# Reading a nanobody interface with an Alicyclobacillus protein

The target is a DUF5348 domain-containing protein from Alicyclobacillus, possibly just one domain of it.

Target sequence: MQRAVLRYLKEYDRWVAEVGEEMFSLHCGEGFELHMGRRKVPCRIEMGRTWYVIMEDIPLVLMQNRTYRISIDL

Starting nanobody: DVQLVESGGGLVHPGGSLRLSCAASGRTSSLYSMGWFRQAPGKDREFVAAISVKEGLTYYADSVQGRFTISRDNDKNSVYLQMNSLKPEDTAVYYCAARTTKGLSRAPGGYNYWGRGTQVTVSS

A model of the two together, with the target as the first chain:
């Protein structure tokens, strides 16, 4: 797993993971760990009517105007 | 393997436009993304723009954002760089590059194949 910055690209309606000088789009069903302070919380990204994540069995919509620190296997 | 051939370079006045083309041939099915870099005399090779083959996702250097547009024609295995509002500081040899691993990269080391380059000169 690599540390990345998760960002929403409005022009493409796509969440991307940025790692150094590289950028990778996320696809429906991909898992990652969301960093919340010292905790790393398992998540899976999904597409319904809009993008959402399943965080420990709870569906949530991430704020599109902020970035998130994650760990992801790319 | 993969060969990249750039074209469309030339001399243009400030404020002008040029369209660069890069034709890929060979084992093009192995490519995930393609991009453009540039190098002015005495300077390091600089990232300009990149595009993913399948998704059309694009990545631009801050210095060209809003002025340059990268696009791809999958049927012709070609990418294009539309350069508008050209400035003297855009003067450089422009290189096409192709990447065989996932994602897009701003680093030259992220690209496996390179063209020979095409000269763009912006001058009065």

Numbering is sequential along each chain, with no antibody scheme. The target site centres on Glu21 through His27, a stretch of strand and loops, with helical Tyr12 and strand residues Leu9, Arg14, Val16 and Glu30 also contributing. The binder meets it with CDR2 (here positions 55–59) and CDR3 (99–107).

All structures and outcomes here are computational predictions, not laboratory measurements. Each design mutates the current lead, initially the starting nanobody, and is compared with it. Residues belong to the binder unless marked as the target's.

## 1. Positions 56 and 106

Arginine in place of Gly56 and tyrosine in place of Arg106 are expected to hurt. Tyr106 keeps the backbone hydrogen bond to target Glu21 and gains contacts with target Glu18 and Met23, but a neutral ring cannot reproduce arginine's salt bridge to Glu21. Arg56 finds no steady partner, and Glu55 loses its bond to target Ser25. The starting nanobody remains the current lead.

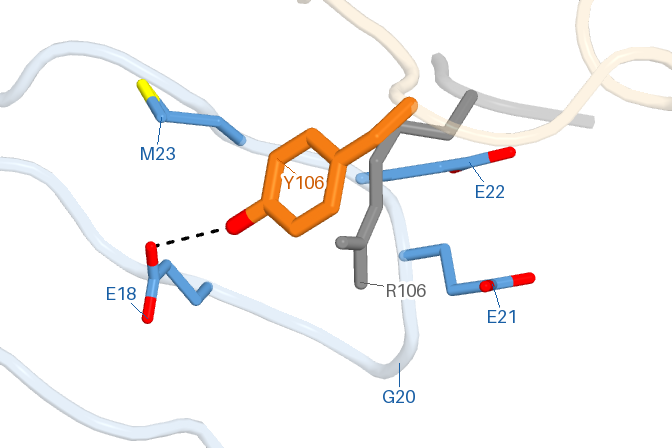
Tyrosine in place of Arg106 near target Glu18, Glu21 and Met23, with the old side chain gray, the new one orange and target residues blue. Each close-up shows one of several predicted models, with close polar atoms joined by dashes; only those that persist from model to model count as bonds in the text.

## 2. Positions 57, 58 and 103

With methionine in place of Leu57, aspartate in place of Thr58 and serine in place of Gly103, the design underperforms in silico. Asp58 still bonds to target Tyr12 but sits near target Glu11, a plausible source of repulsion. Met57 trades target Met23 for Ser25. Ser103 gains contacts with target Glu22 and Phe24, while Lys102 loses its hold on that ring.

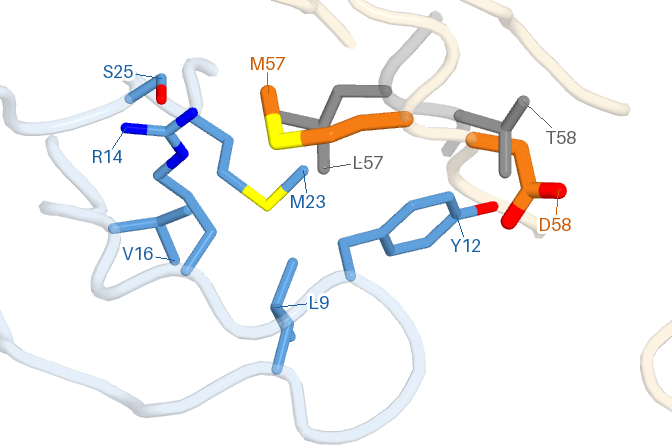
Methionine in place of Leu57 and aspartate in place of Thr58, with target Tyr12, Met23 and Ser25.

## 3. Positions 103 and 105

Threonine in place of Gly103 and arginine in place of Ser105 are predicted to be strongly deleterious. No reliable binding geometry emerges. Both original residues only graze the target's Glu21–Phe24 stretch, so larger side chains may lack room.

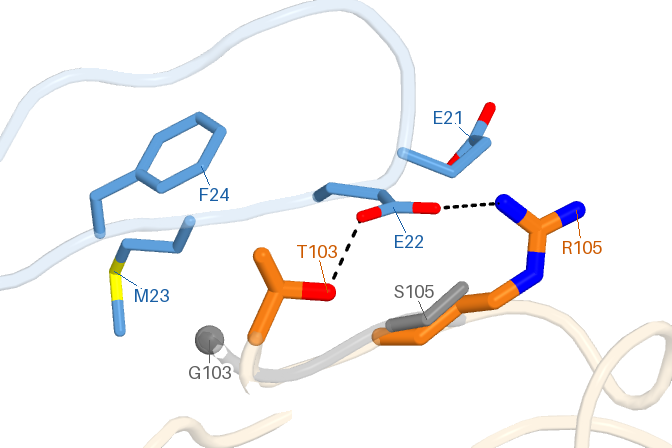
Threonine in place of Gly103 and arginine in place of Ser105, beside target Glu21 through Phe24.

## 4. Positions 57, 59, 106 and 107

Phenylalanine in place of both Leu57 and Tyr59, glycine in place of Arg106 and tyrosine in place of Ala107 are expected to hurt considerably. Neither phenylalanine retains its predecessor's contact with target Met23, and Gly106 forfeits the salt bridge to target Glu21. New contacts from Tyr107 and Ser105 around target Glu21 and Glu22 apparently cannot compensate.

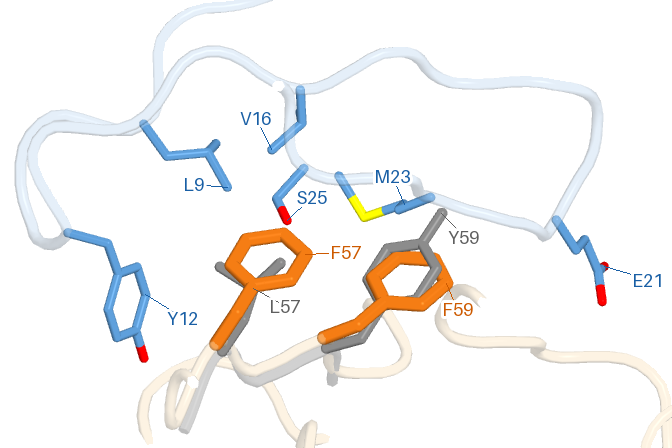
Phenylalanine in place of Leu57 and Tyr59, with target Tyr12, Glu21 and Met23.

## 5. Positions 55, 57 and 102

With threonine in place of Glu55, isoleucine in place of Leu57 and arginine in place of Lys102, the design outperforms in silico. Arg102 still rests against target Phe24, and adds a hydrogen bond to the target's Ser25 backbone and a salt bridge to its Glu30. Arginine's broad, charged tip suits such multiple pairings.

Ile57 leaves target Met23 and nestles against target Leu9, Tyr12 and Arg14. Together these gains seem to outweigh losing Glu55's bonds to target Ser25 and His27. All three mutations carry forward.

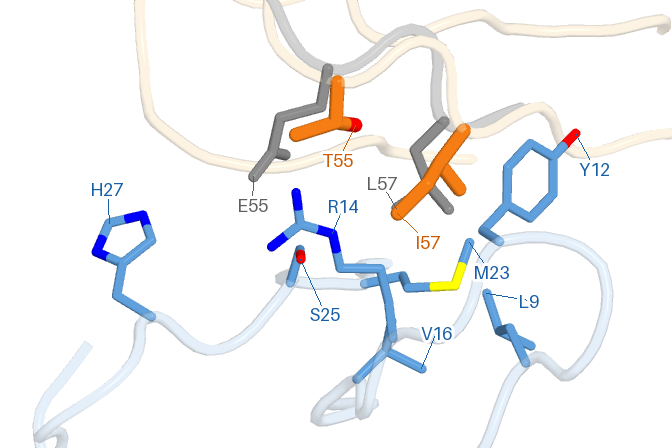
Isoleucine in place of Leu57 and threonine in place of Glu55, with target Leu9, Tyr12, Arg14, Ser25 and His27.

## 6. Positions 58, 103 and 104

Proline in place of Thr58, lysine in place of Gly103 and methionine in place of Leu104 are predicted to be highly deleterious. The complex cannot be modelled with confidence. Proline lacks the backbone NH and hydroxyl available to Thr58 for bonding to target Tyr12, while lysine may disturb the neighbouring backbone pairing between position 104 and target Met23.

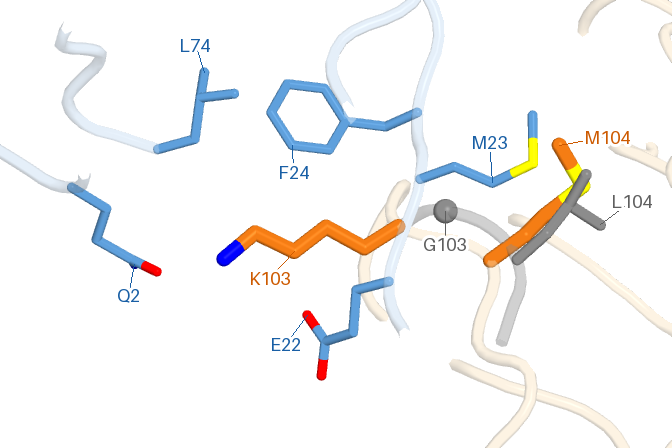
Lysine in place of Gly103 and methionine in place of Leu104, with target Glu22, Met23 and Phe24.

## 7. Positions 58 and 100

Lysine in place of Thr58 and isoleucine in place of Thr100 are expected to help. Lys58 keeps only the backbone bond to target Tyr12, and position 100 has no steady target contact before or after. The gains are elsewhere: Leu104 and Arg106 now press against target Met23, and Ser105 exchanges contact with target Glu22 for a bond to the target's Glu21 backbone. The benefit may therefore be indirect. This becomes the current lead.

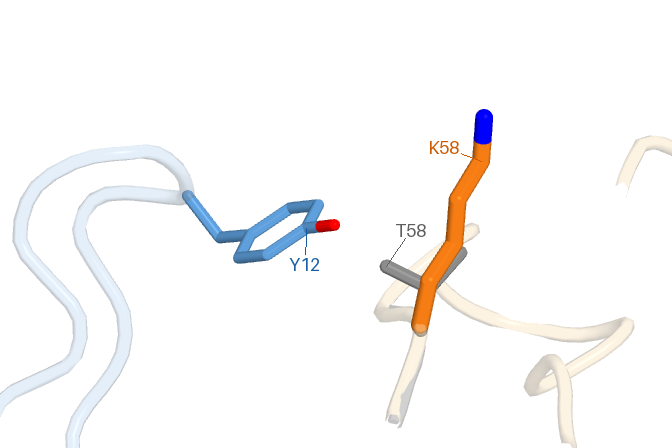
Lysine in place of Thr58, beside target Tyr12.

## 8. Positions 31, 101, 104 and 107

Isoleucine in place of both Leu31 and Leu104, arginine in place of Thr101 and leucine in place of Ala107 are predicted to be beneficial. Ile104 preserves the backbone pairing and packing with target Met23, Leu107 lies against target Glu21 as alanine did, and Ser105 shifts back to target Glu22. Ile31, in CDR1, and Arg101 make no steady target contact.

The contacts do little to explain the gain, though β-branched isoleucine may favor the extended backbone needed to pair with a strand. All four mutations join the current lead.

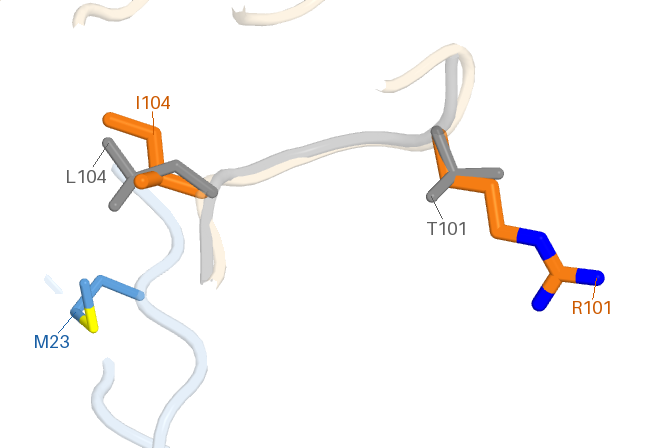
Isoleucine in place of Leu104 and arginine in place of Thr101, with target Met23.

## 9. Positions 57, 58, 102 and 104

With tyrosine in place of Ile57, threonine in place of Lys58, glycine in place of Arg102 and leucine in place of Ile104, the design underperforms badly in silico. Its placement on the target is uncertain. Thr58 and Leu104 both served in earlier leads, so suspicion falls more on the bulky ring at 57 and the loss of arginine's reach to target Glu30.

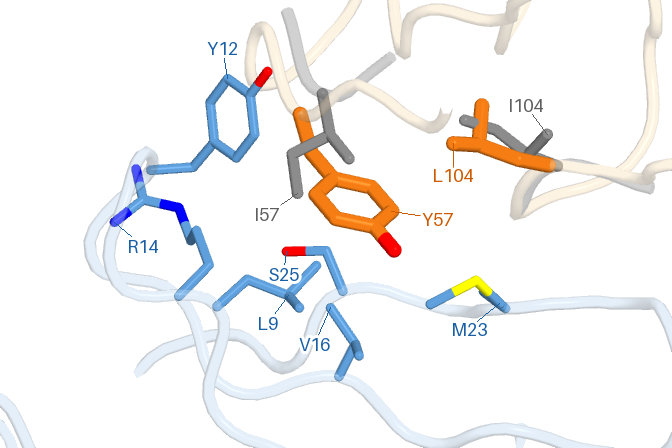
Tyrosine in place of Ile57 and leucine in place of Ile104, with target Leu9, Tyr12, Arg14 and Met23.

## 10. Positions 59, 102, 103 and 107

Lysine in place of Tyr59, tyrosine in place of Arg102, alanine in place of Gly103 and asparagine in place of Leu107 are expected to hurt greatly. No dependable complex results. The mutations remove the charge facing target Glu30 and alter the side chains covering target Met23 and Glu21, leaving no single culprit.

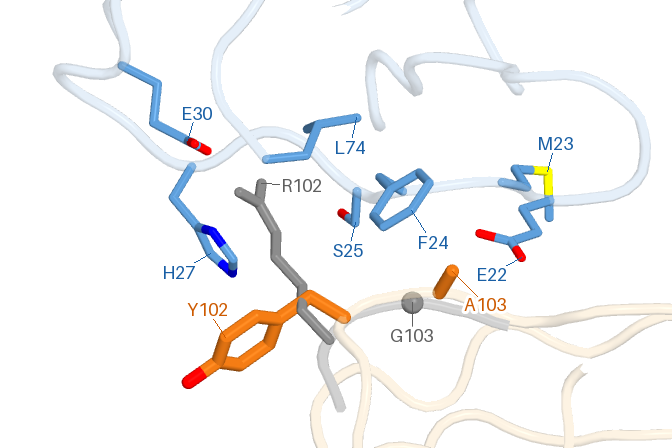
Tyrosine in place of Arg102 and alanine in place of Gly103, with target Phe24, Ser25 and Glu30.

## 11. Positions 59, 104 and 106

Histidine in place of Tyr59, glutamate in place of Ile104 and asparagine in place of Arg106 are predicted to be markedly deleterious. Both CDR3 backbone pairings survive, and His59 still touches target Met23. However, Glu104 and Asn106 no longer cover that methionine, and the salt bridge to target Glu21 becomes an ordinary hydrogen bond. Backbone pairing alone appears insufficient.

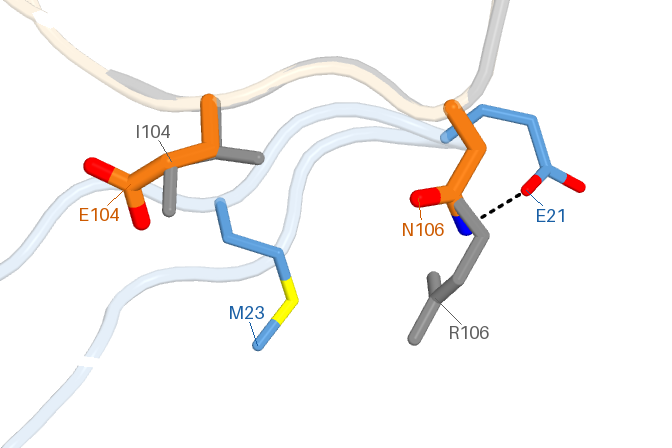
Asparagine in place of Arg106 and glutamate in place of Ile104, with target Glu21 and Met23.

## 12. Positions 55, 105 and 106

With alanine in place of Thr55, tyrosine in place of Ser105 and serine in place of Arg106, the design falls far behind in silico. The prediction settles on no trustworthy arrangement. Thr55 only brushes the target, so likelier causes are crowding near target Glu22 and the missing charge opposite target Glu21.

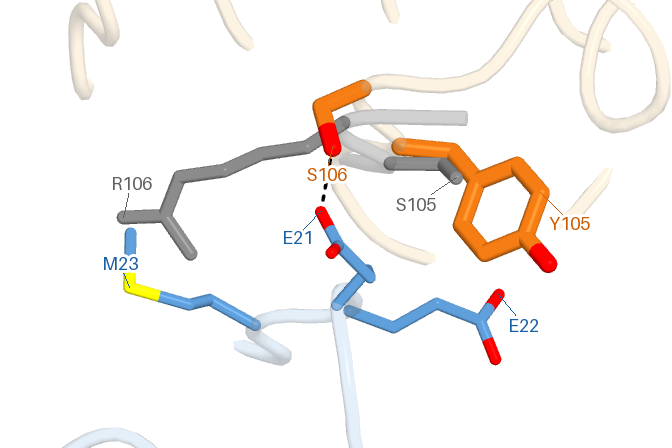
Serine in place of Arg106 and tyrosine in place of Ser105, with target Glu21, Glu22 and Met23.

## 13. Positions 104 to 107

Leucine in place of Ile104, threonine in place of Ser105, tyrosine in place of Arg106 and valine in place of Leu107 are expected to hurt substantially. The new contacts cannot be read reliably. Three mutations are conservative, but all four alter the segment lining target Glu21 through Met23, and tyrosine again removes the salt-bridging charge.

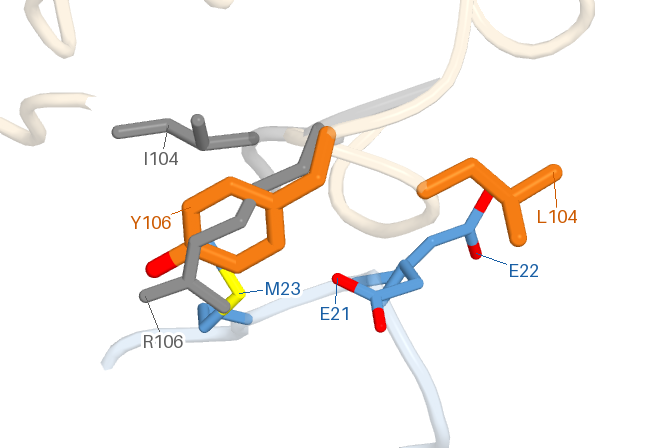
Leucine in place of Ile104 and tyrosine in place of Arg106, laid onto the earlier design's pose beside target Glu21 through Met23.

## 14. Positions 56, 57 and 59

Arginine in place of Gly56, methionine in place of Ile57 and aspartate in place of Tyr59 are predicted to be strongly deleterious. CDR2 stays engaged: Met57 exchanges target Arg14 for Val16 and Met23, and Asp59 still touches target Met23. Yet the unmutated Arg106 loses its salt bridge to target Glu21 and its packing. Perhaps the new aspartate draws it away.

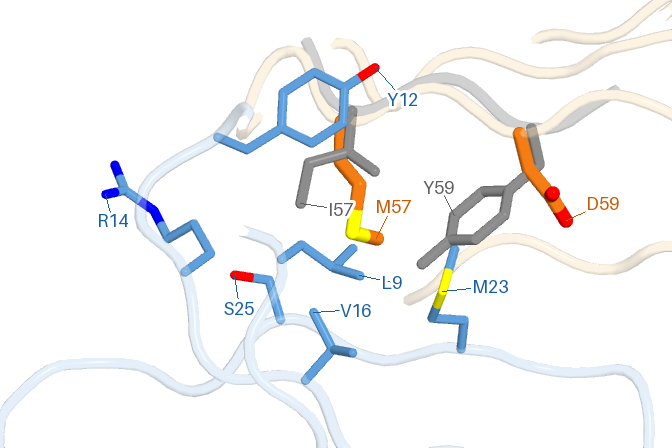
Methionine in place of Ile57 and aspartate in place of Tyr59, with target Leu9, Tyr12, Val16 and Met23.

## 15. Positions 55, 58 and 102

With asparagine in place of Thr55, isoleucine in place of Lys58 and leucine in place of Arg102, the design underperforms by a wide margin in silico. Leu102 retains contact with target Phe24 but loses the bonds to target Ser25 and Glu30, suggesting that nonpolar contact is only part of this position's job. Asn55 gains a bond to target Ser25 and Ile58 keeps its backbone bond, while Ile57 slips off target Leu9.

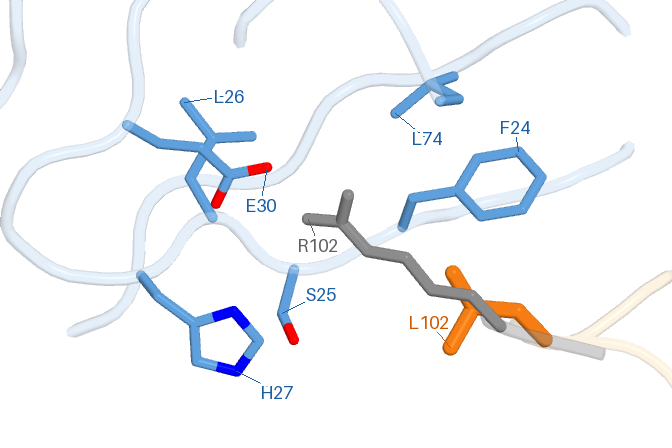
Leucine in place of Arg102, with target Phe24, Ser25 and Glu30.

## 16. Positions 102 and 103

Lysine in place of Arg102 and leucine in place of Gly103 are expected to hurt severely. No convincing complex forms in the prediction. The starting nanobody tolerates lysine, which points toward Leu103: glycine may supply the space or backbone flexibility needed beside target Met23 and Phe24.

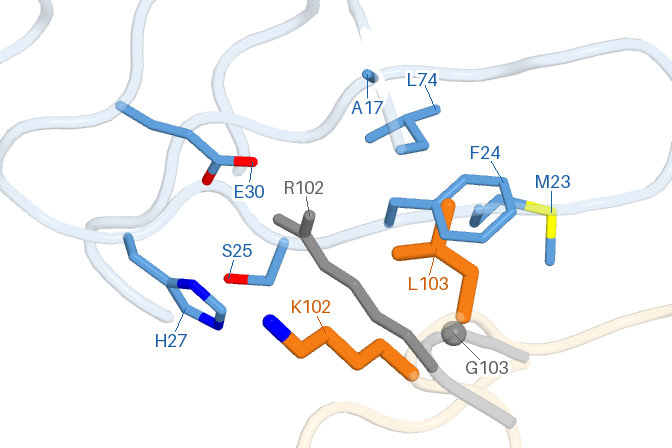
Lysine in place of Arg102 and leucine in place of Gly103, laid onto the earlier design's pose near target Met23, Phe24 and Glu30.

## 17. Positions 102 and 105

Glycine in place of Arg102 and proline in place of Ser105 are predicted to be very deleterious. The binding mode is unresolved. Glycine removes the side chain spanning target Phe24, Ser25 and Glu30, while proline may distort the backbone between the hydrogen-bonded positions 104 and 106.

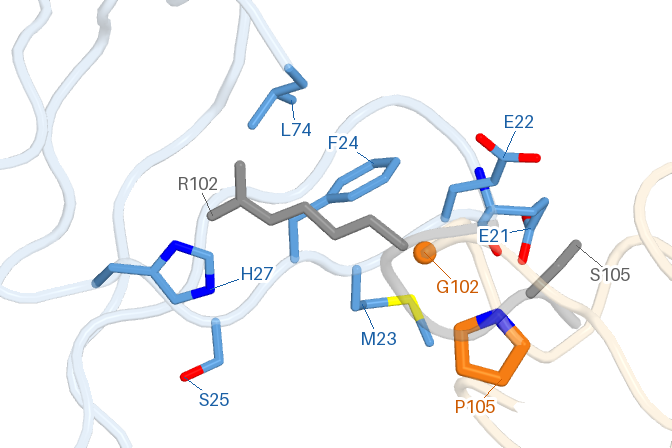
Glycine in place of Arg102 and proline in place of Ser105, laid onto the earlier design's pose along target Glu21 through Ser25.

## 18. Positions 56, 57, 59 and 104

With leucine in place of Gly56, tryptophan in place of Ile57, asparagine in place of Tyr59 and threonine in place of Ile104, the design greatly underperforms in silico. It has no credible docked structure. Tryptophan may be too large for the patch beside target Tyr12, and Asn59 and Thr104 offer target Met23 less nonpolar surface.

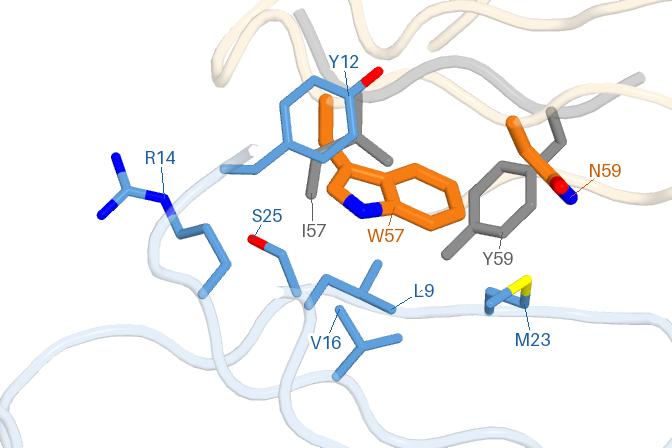
Tryptophan in place of Ile57 and asparagine in place of Tyr59, with target Leu9, Tyr12, Arg14 and Met23.

## What this target wants

Design 8, which also carries the mutations of designs 5 and 7, is the best overall. It far outperforms the starting nanobody in silico, with a confidently predicted interface.

Final sequence: DVQLVESGGGLVHPGGSLRLSCAASGRTSSIYSMGWFRQAPGKDREFVAAISVKTGIKYYADSVQGRFTISRDNDKNSVYLQMNSLKPEDTAVYYCAARIRRGISRLPGGYNYWGRGTQVTVSS

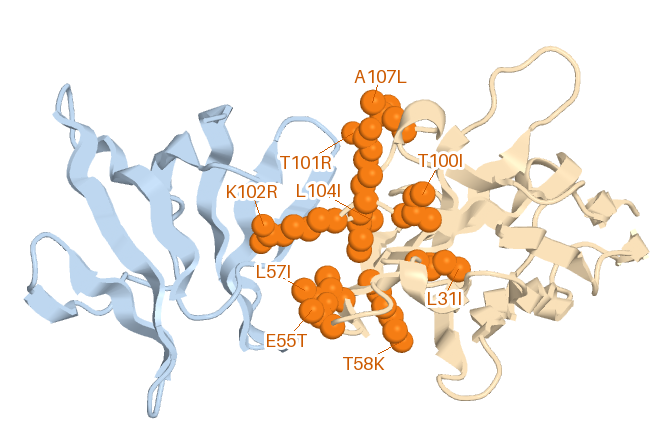
The whole final complex, with the target pale blue, the binder pale orange and side chains that differ from the start as orange spheres.

Because mutations come in groups, individual preferences remain inferences. The predictions favor a CDR3 that pairs its backbone with target Met23 and Glu21 through positions 104 and 106, while Arg99, Arg102 and Arg106 meet target Glu22, Glu30 and Glu21 respectively. They also favor nonpolar packing: Ile104 and Tyr59 over target Met23, Leu107 against target Glu21, and a compact, branched Ile57 against target Leu9, Tyr12 and Arg14. Lys58 adds a backbone bond to target Tyr12.

The predictions argue for keeping Gly56, Gly103 and Ser105 small, and against aromatic rings at 57, acidic residues at 58, 59 or 104, proline at 58 or 105, and giving up arginine at 102 or 106.